Q: Which surface of the target, an NAD(P)-binding domain-containing protein from an unclassified Ustilago, does this 72-residue minibinder cover?

Target: MSSTPLSIFVIRGHGKVALHFTRQAAARGHKIFSMIRQPEHASDLPSGPTSDSVQPVIASLEQSSVSDIASLFTKYSPNIILFSAGAGGKGGPERTKTVDEHGAIKVFDVFKLLS

Starting binder: MAKRRRFRAVLLVIKPEKPEDDLSEAELDAIFDRSMRGVGRAMRMMAADPEAPQQVVIANEDGKVRRFKDLQ

The predicted pose of the binder on its target:
Amino acid sequence: MSSTPLSIFVIRGHGKVALHFTRQAAARGHKIFSMIRQPEHASDLPSGPTSDSVQPVIASLEQSSVSDIASLFTKYSPNIILFSAGAGGKGGPERTKTVDEHGAIKVFDVFKLLS
Amino acid sequence: MAKRRRFRAVLLVIKPEKPEDDLSEAELDAIFDRSMRGVGRAMRMMAADPEAPQQVVIANEDGKVRRFKDLQ
């Protein structure tokens, strides 16, 4: 794999897949912008080679408009946007499925808007 | 060129085949590896052709690269 550092924006950065991905990517020298809902969750984010390797971004996919998320993508200009569908959530399988569907649609809408 | 948004990224979608909480460390490592292989392919496609559309990578489908317009 190329050794060129990438810039990765991680949506729902506090999820298990997202945390693991962030740890692995940061360890390889990539820059991570981790979108988390609550500032308190920033201490759960993995560390990388430098203090700048992993940077929290406080926002909620559910509570943000398409325009708000598009502004975040434009501001940080990542090479990669990561979305992990099916992330475990509170409220059981029915609620988790519905939240994932709405979240996925919003992410695709933002990506389409910026294309 | 300056009159339009110049956002060009790879959308990486990870859709695990089981709940996140049930994934082992080894499974998570495999997801990362597939994801980065797919991202690498997508980025090479975009680098080789400045007119190439933005790409979507879906890791749980063996890191397949799909064009964004094909997902509509």

A: It covers an exposed strand edge and the helices on either side. The binder's first strand pairs with target N79 through A85, its helix lies against the helix bearing target H20 and F21, and other side chains reach target F108 and F111. All structures and binding outcomes here are computer predictions, not measurements.

Q: Would the binder replacement F32→V be a gain or a loss?

A: Neither is predicted. In the binder's helix, F32 lies against target F21, Q24, A25 and R28. Valine keeps F21 and Q24 and adds H20, so a smaller hydrophobic group seems sufficient. The starting design remains the parent, the best so far, on which each step builds.

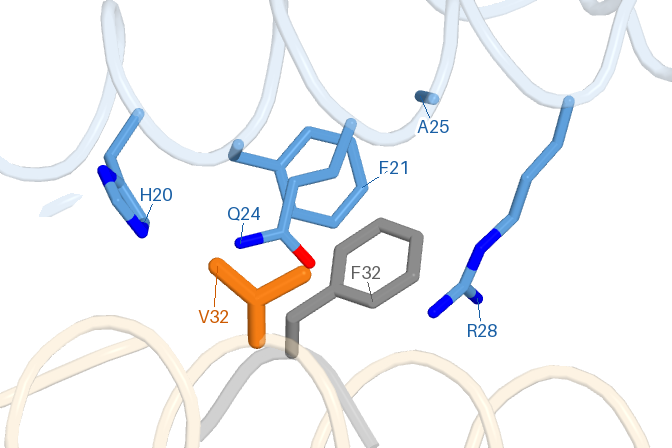
F32→V near target H20, F21, Q24, A25 and R28, with the old side chain gray, the new one orange and target residues blue. In every panel, a dashed line is a polar contact in that particular model; only those that persist from model to model count as bonds in the text.

Q: Does A52→E improve affinity?

A: Yes, predicted affinity improves, and E52 joins the parent. Neither alanine nor glutamate in this loop touches the target steadily, and some packing elsewhere disappears, so the contacts leave the gain unexplained.

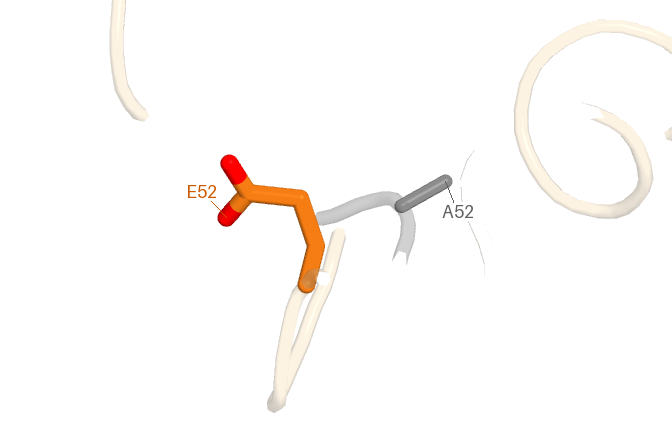
A52→E, with no target residue close enough to draw.

Q: Would R8→T + V39→D tighten or loosen the grip?

A: Loosen it greatly, in the model, so the parent stands. On the first strand, R8 only grazes target P78, and threonine makes no steady contact. In the helix, aspartate still meets target I80, as V39 does. A charge against that hydrophobic side chain is plausibly costly, though this step cannot separate the replacements.

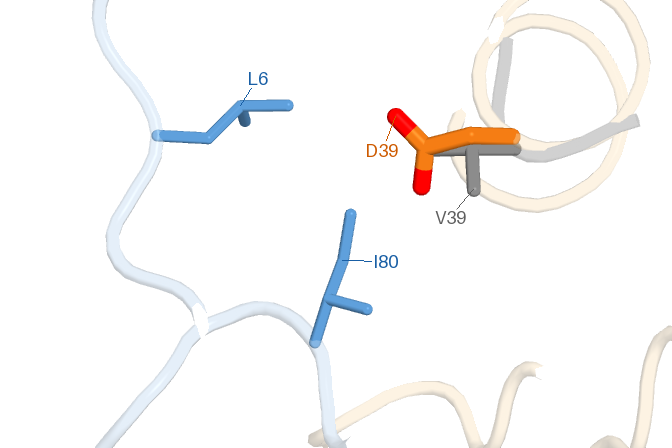
V39→D beside target L6 and I80.

Q: Which binds more strongly, I14→Y + K15→Q or the parent?

A: The parent is predicted to, and it stays. Tyrosine preserves the backbone hydrogen bonds from strand position 14 to target F83 and A85, but loses isoleucine's packing with target F21 and L82. In the following loop, glutamine only brushes target A85, where lysine rests against it. The ring may fit poorly, but either replacement could be responsible.

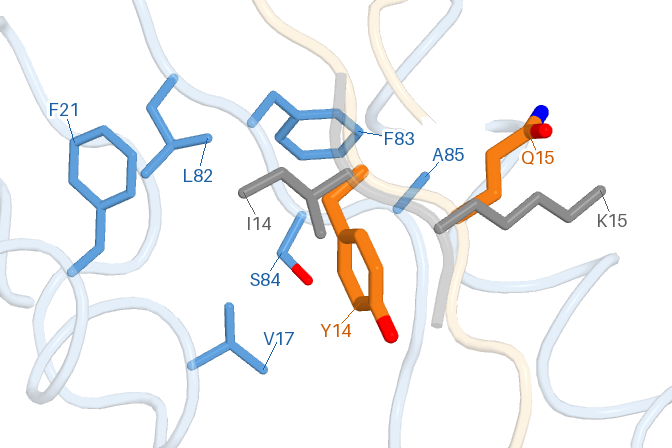
I14→Y + K15→Q with target V17, F21, L82, F83, S84 and A85.

Q: How does V56→F look for binding?

A: Unremarkable, with predicted binding unchanged, so V56 stays. Both side chains reach target F111 from the binder's second strand, and the larger ring finds no new partner.

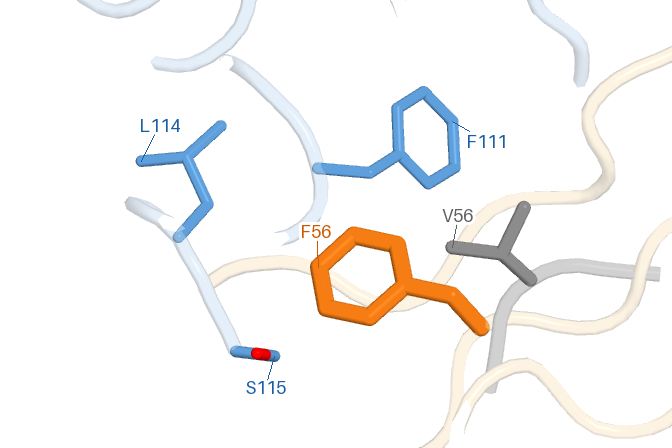
V56→F near target F111, L114 and S115.

Q: Is R8→N a gain or a loss?

A: Neither, by prediction, and it is not kept. Asparagine skims target P78 just as arginine does. The positive charge seems dispensable, which points suspicion toward V39→D in the earlier pair, although threonine remains untested alone.

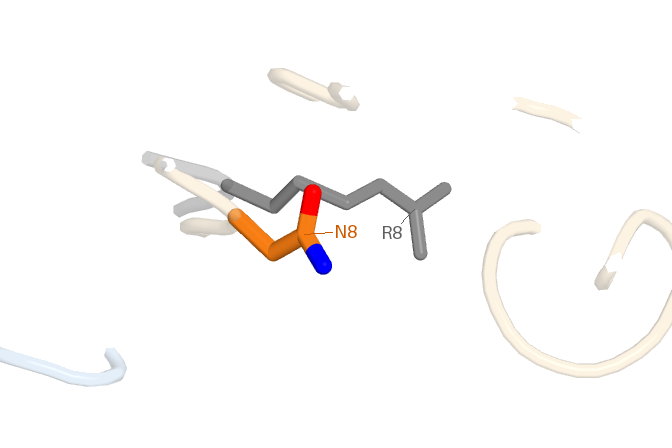
R8→N, with no target residue near enough to show.

Q: Does affinity improve with V13→L + M43→H?

A: Yes, modelled affinity rises, and both enter the parent. On the paired strand, V13 hardly reaches target F83, while the longer leucine packs against it. In the helix, histidine keeps methionine's contact with target L6. Better hydrophobic coverage of F83 is a reasonable explanation, but neither replacement is isolated.

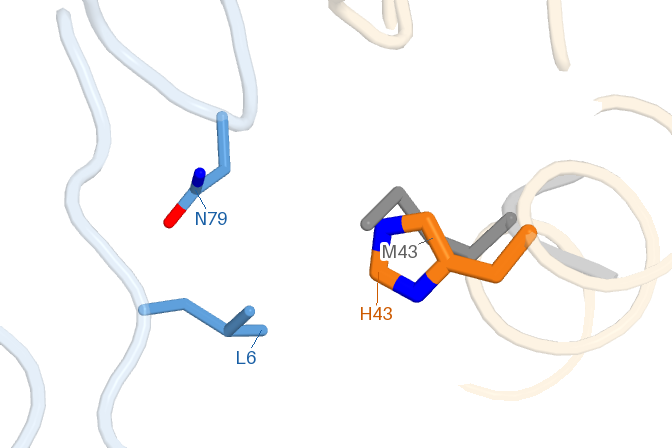
M43→H near target L6 and N79.

Q: Would F68→M tighten or loosen the grip?

A: Loosen it, the model suggests, so F68 stays. From a binder loop, the ring spans target F108, F111 and K112. Methionine retains the phenylalanines but loses K112, and its flexible chain may cover this patch less fully in this parent.

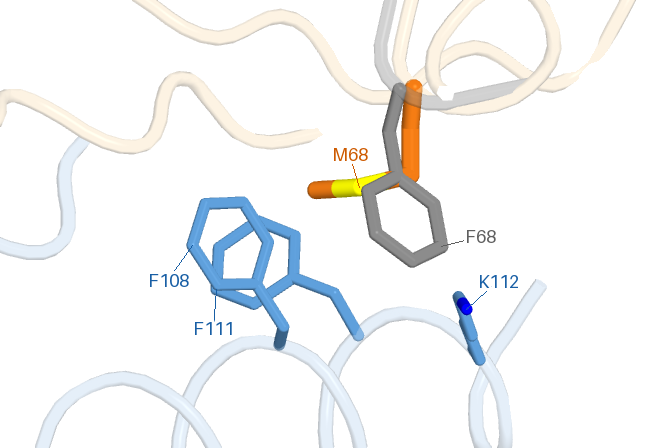
F68→M against target F108, F111 and K112.

Q: How does R5→M + L11→I + D29→P rank against the parent?

A: The parent is expected to bind far more strongly and is retained. Loop residue 5 loses only glancing contacts with target T74 and L114. On the strand, isoleucine keeps target F108 and F111 but loses leucine's reach to I81 and V107. Proline touches target H20 but gives up aspartate's hydrogen bonds to H20 and Q24, and may strain the binder's helix. Both of these latter changes are plausible causes.

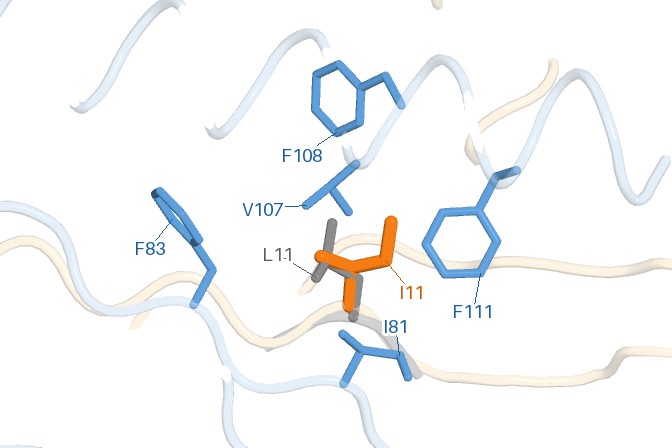
L11→I among target I81, F83, V107, F108 and F111.

Q: How does V10→Q + L28→T + V39→L look?

A: Very poor; predicted binding deteriorates sharply, and none is kept. Glutamine maintains the strand's backbone bonds to target N79 and I81, and L39 still meets target I80. In the helix, L28 covers target K16, V17 and H20, whereas the shorter, polar threonine reaches only H20. That lost packing may matter, but the blame cannot be assigned.

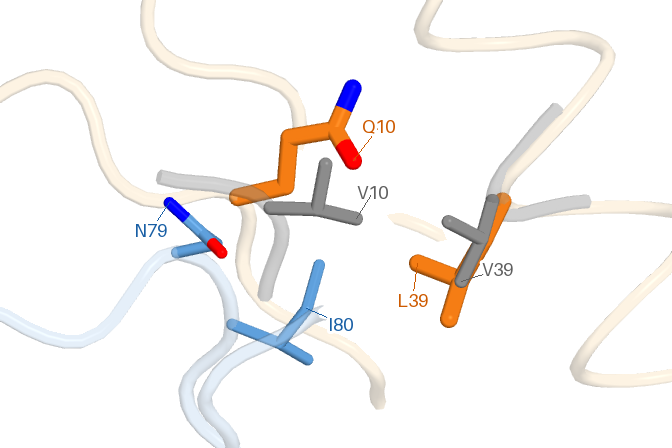
V10→Q and V39→L near target N79 and I80.

Q: Would M36→W + V56→I be a gain or a loss?

A: Neither, as computed, so the parent is unchanged. In the helix, methionine touches target F21, and tryptophan extends that to target L6, I8, H30 and I80. Isoleucine meets target F111 as valine does. A broader footprint need not improve the prediction.

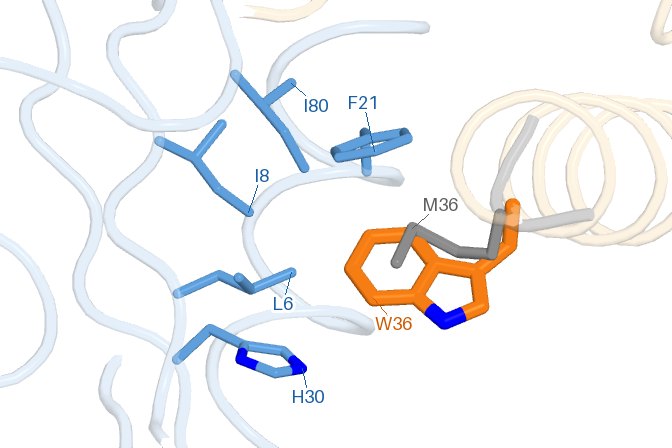
M36→W among target L6, I8, F21, H30 and I80.

Q: Does A9→V + L11→F + Q54→N improve affinity?

A: Yes, the predicted affinity is higher, and all three are carried forward. Valine turns alanine's faint contacts with target N79 and I81 into packing. F11 keeps leucine's partners, target I81, V107, F108 and F111, and adds F83. On the second strand, asparagine still touches target S115 but loses glutamine's hydrogen bond to the L114 backbone. Fuller filling of the aromatic pocket could explain the gain, though the credit belongs to the set.

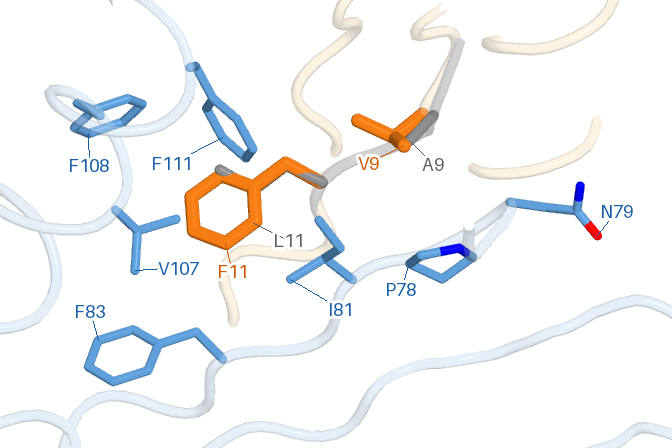
L11→F and A9→V with target N79, I81, F83, V107, F108 and F111.

Q: Would V10→T tighten or loosen the grip?

A: Likely neither, according to the model, and V10 stays. This position bonds to target N79 and I81 through its backbone, and threonine, similar in shape and well suited to strands, preserves that pairing.

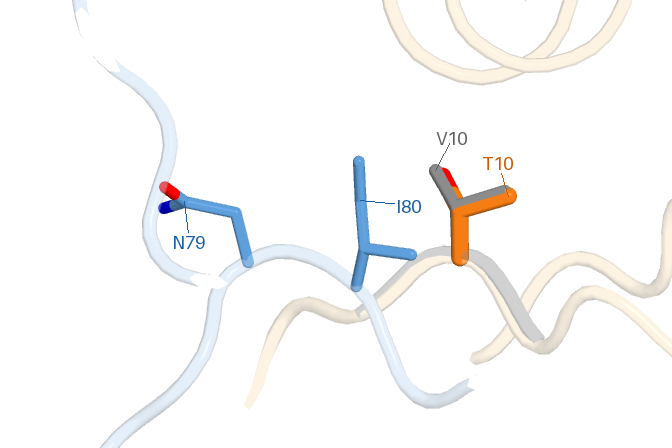
V10→T beside target N79 and I80.

Q: Which ranks higher, L12→F + E20→H + I31→V or the parent?

A: The parent, with stronger predicted binding, so it stays. F12 keeps leucine's packing with target F21, I80 and L82 and its strand pairing. Helix position 31 has no steady contact either way. In the loop, histidine trades glutamate's hydrogen bonds to target S84 and the K16 backbone for one to the A85 backbone, while packing along S84, G86 and A87. That trade may be unfavorable, but crowding by F12 is also possible.

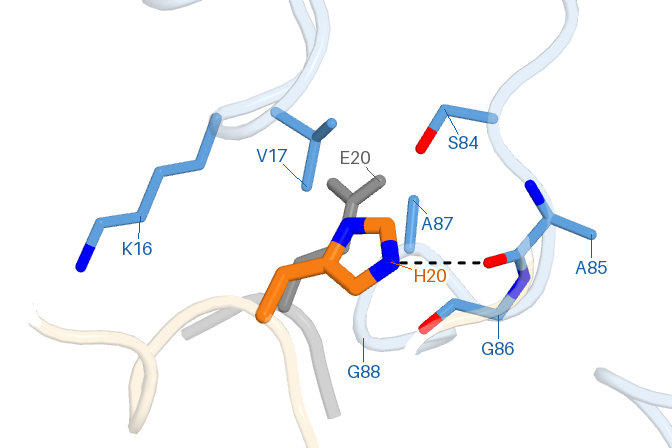
E20→H near target K16, V17, S84, A85, G86 and A87.

Q: How does F68→M look on the present parent?

A: Unremarkable this time, with no predicted change, and F68 is retained. Methionine again loses target K112 while holding F108 and F111. Binder V9 now picks up target F111, which might compensate. The cost of a replacement seems to depend on the rest of the design.

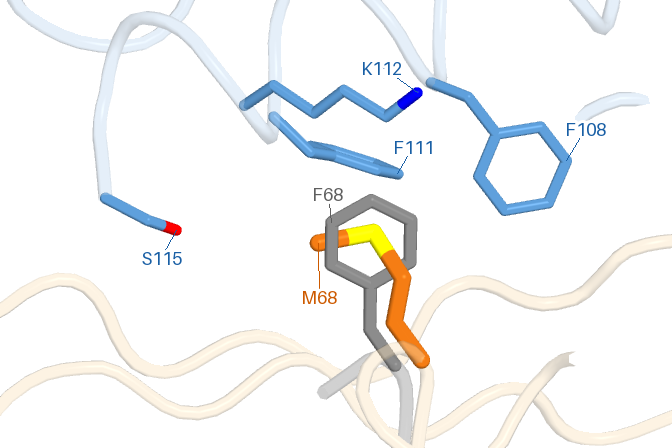
F68→M near target F108, F111, K112 and S115.

Q: Would F11→Q + E20→D be a gain or a loss?

A: A large predicted loss, and neither is kept. The binder shifts: polar Q11 leaves the hydrophobic pocket, touches target L82 and takes up backbone bonds with target I81 and F83, suggesting a slipped strand. Binder F7 loses target F73, F111 and L114. The shorter D20 still contacts target K16 but no longer V17 or S84. Emptying the pocket probably contributes, though both sites change together.

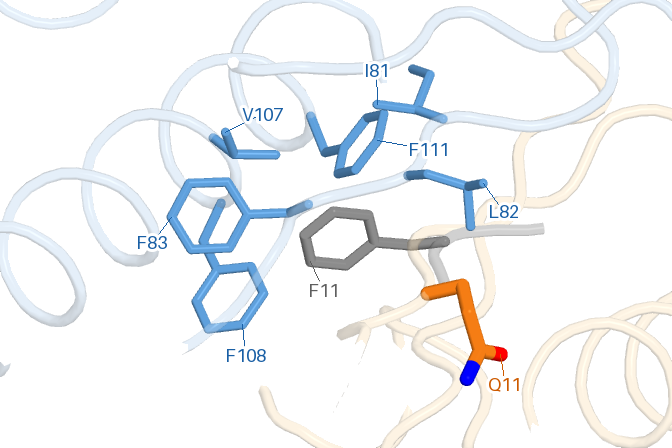
F11→Q with target I81, L82, F83, V107, F108 and F111.

Q: Which design is best overall?

A: The one carrying A9→V + L11→F + V13→L + M43→H + A52→E + Q54→N. Its predicted binding is far better than the start's, and its modelled interface is confident.

Final binder: MAKRRRFRVVFLLIKPEKPEDDLSEAELDAIFDRSMRGVGRAHRMMAADPEEPNQVVIANEDGKVRRFKDLQ

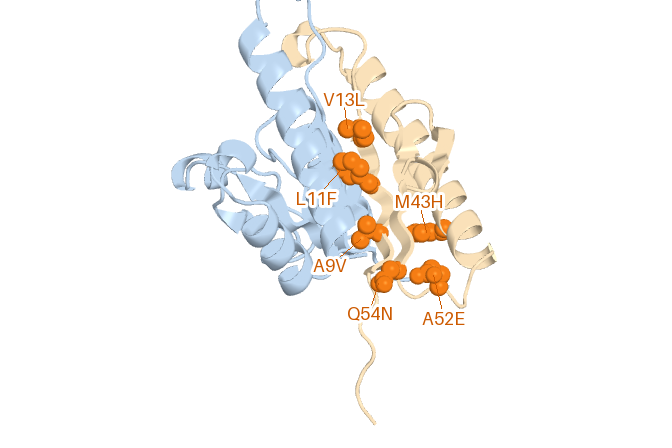
The final complex, with the target pale blue, the binder pale orange and side chains that differ from the start as orange spheres.

Q: What does this target want from a binder?

A: The predictions favor a strand paired with the target's edge through the backbones of binder positions 10, 12 and 14, with hydrophobic side chains on both faces. On one face, binder F7, V9, F11 and L13 cover the patch around target I81, F83 and F111, helped by V56 and F68. On the other, binder L12, L28 and V39 meet target F21, V17 and I80, respectively. Glutamate at binder 20 and aspartate at 29 supply hydrogen bonds to target K16, S84 and H20.

Binder positions 8, 32 and 56 tolerate some variation, and extra bulk at 36 or 56 brings no predicted benefit. The predictions argue against polar or shorter-reaching residues at 11, charge at 39, proline at 29, threonine at 28, tyrosine at 14 and replacing E20, although each warning comes from replacements made in combination.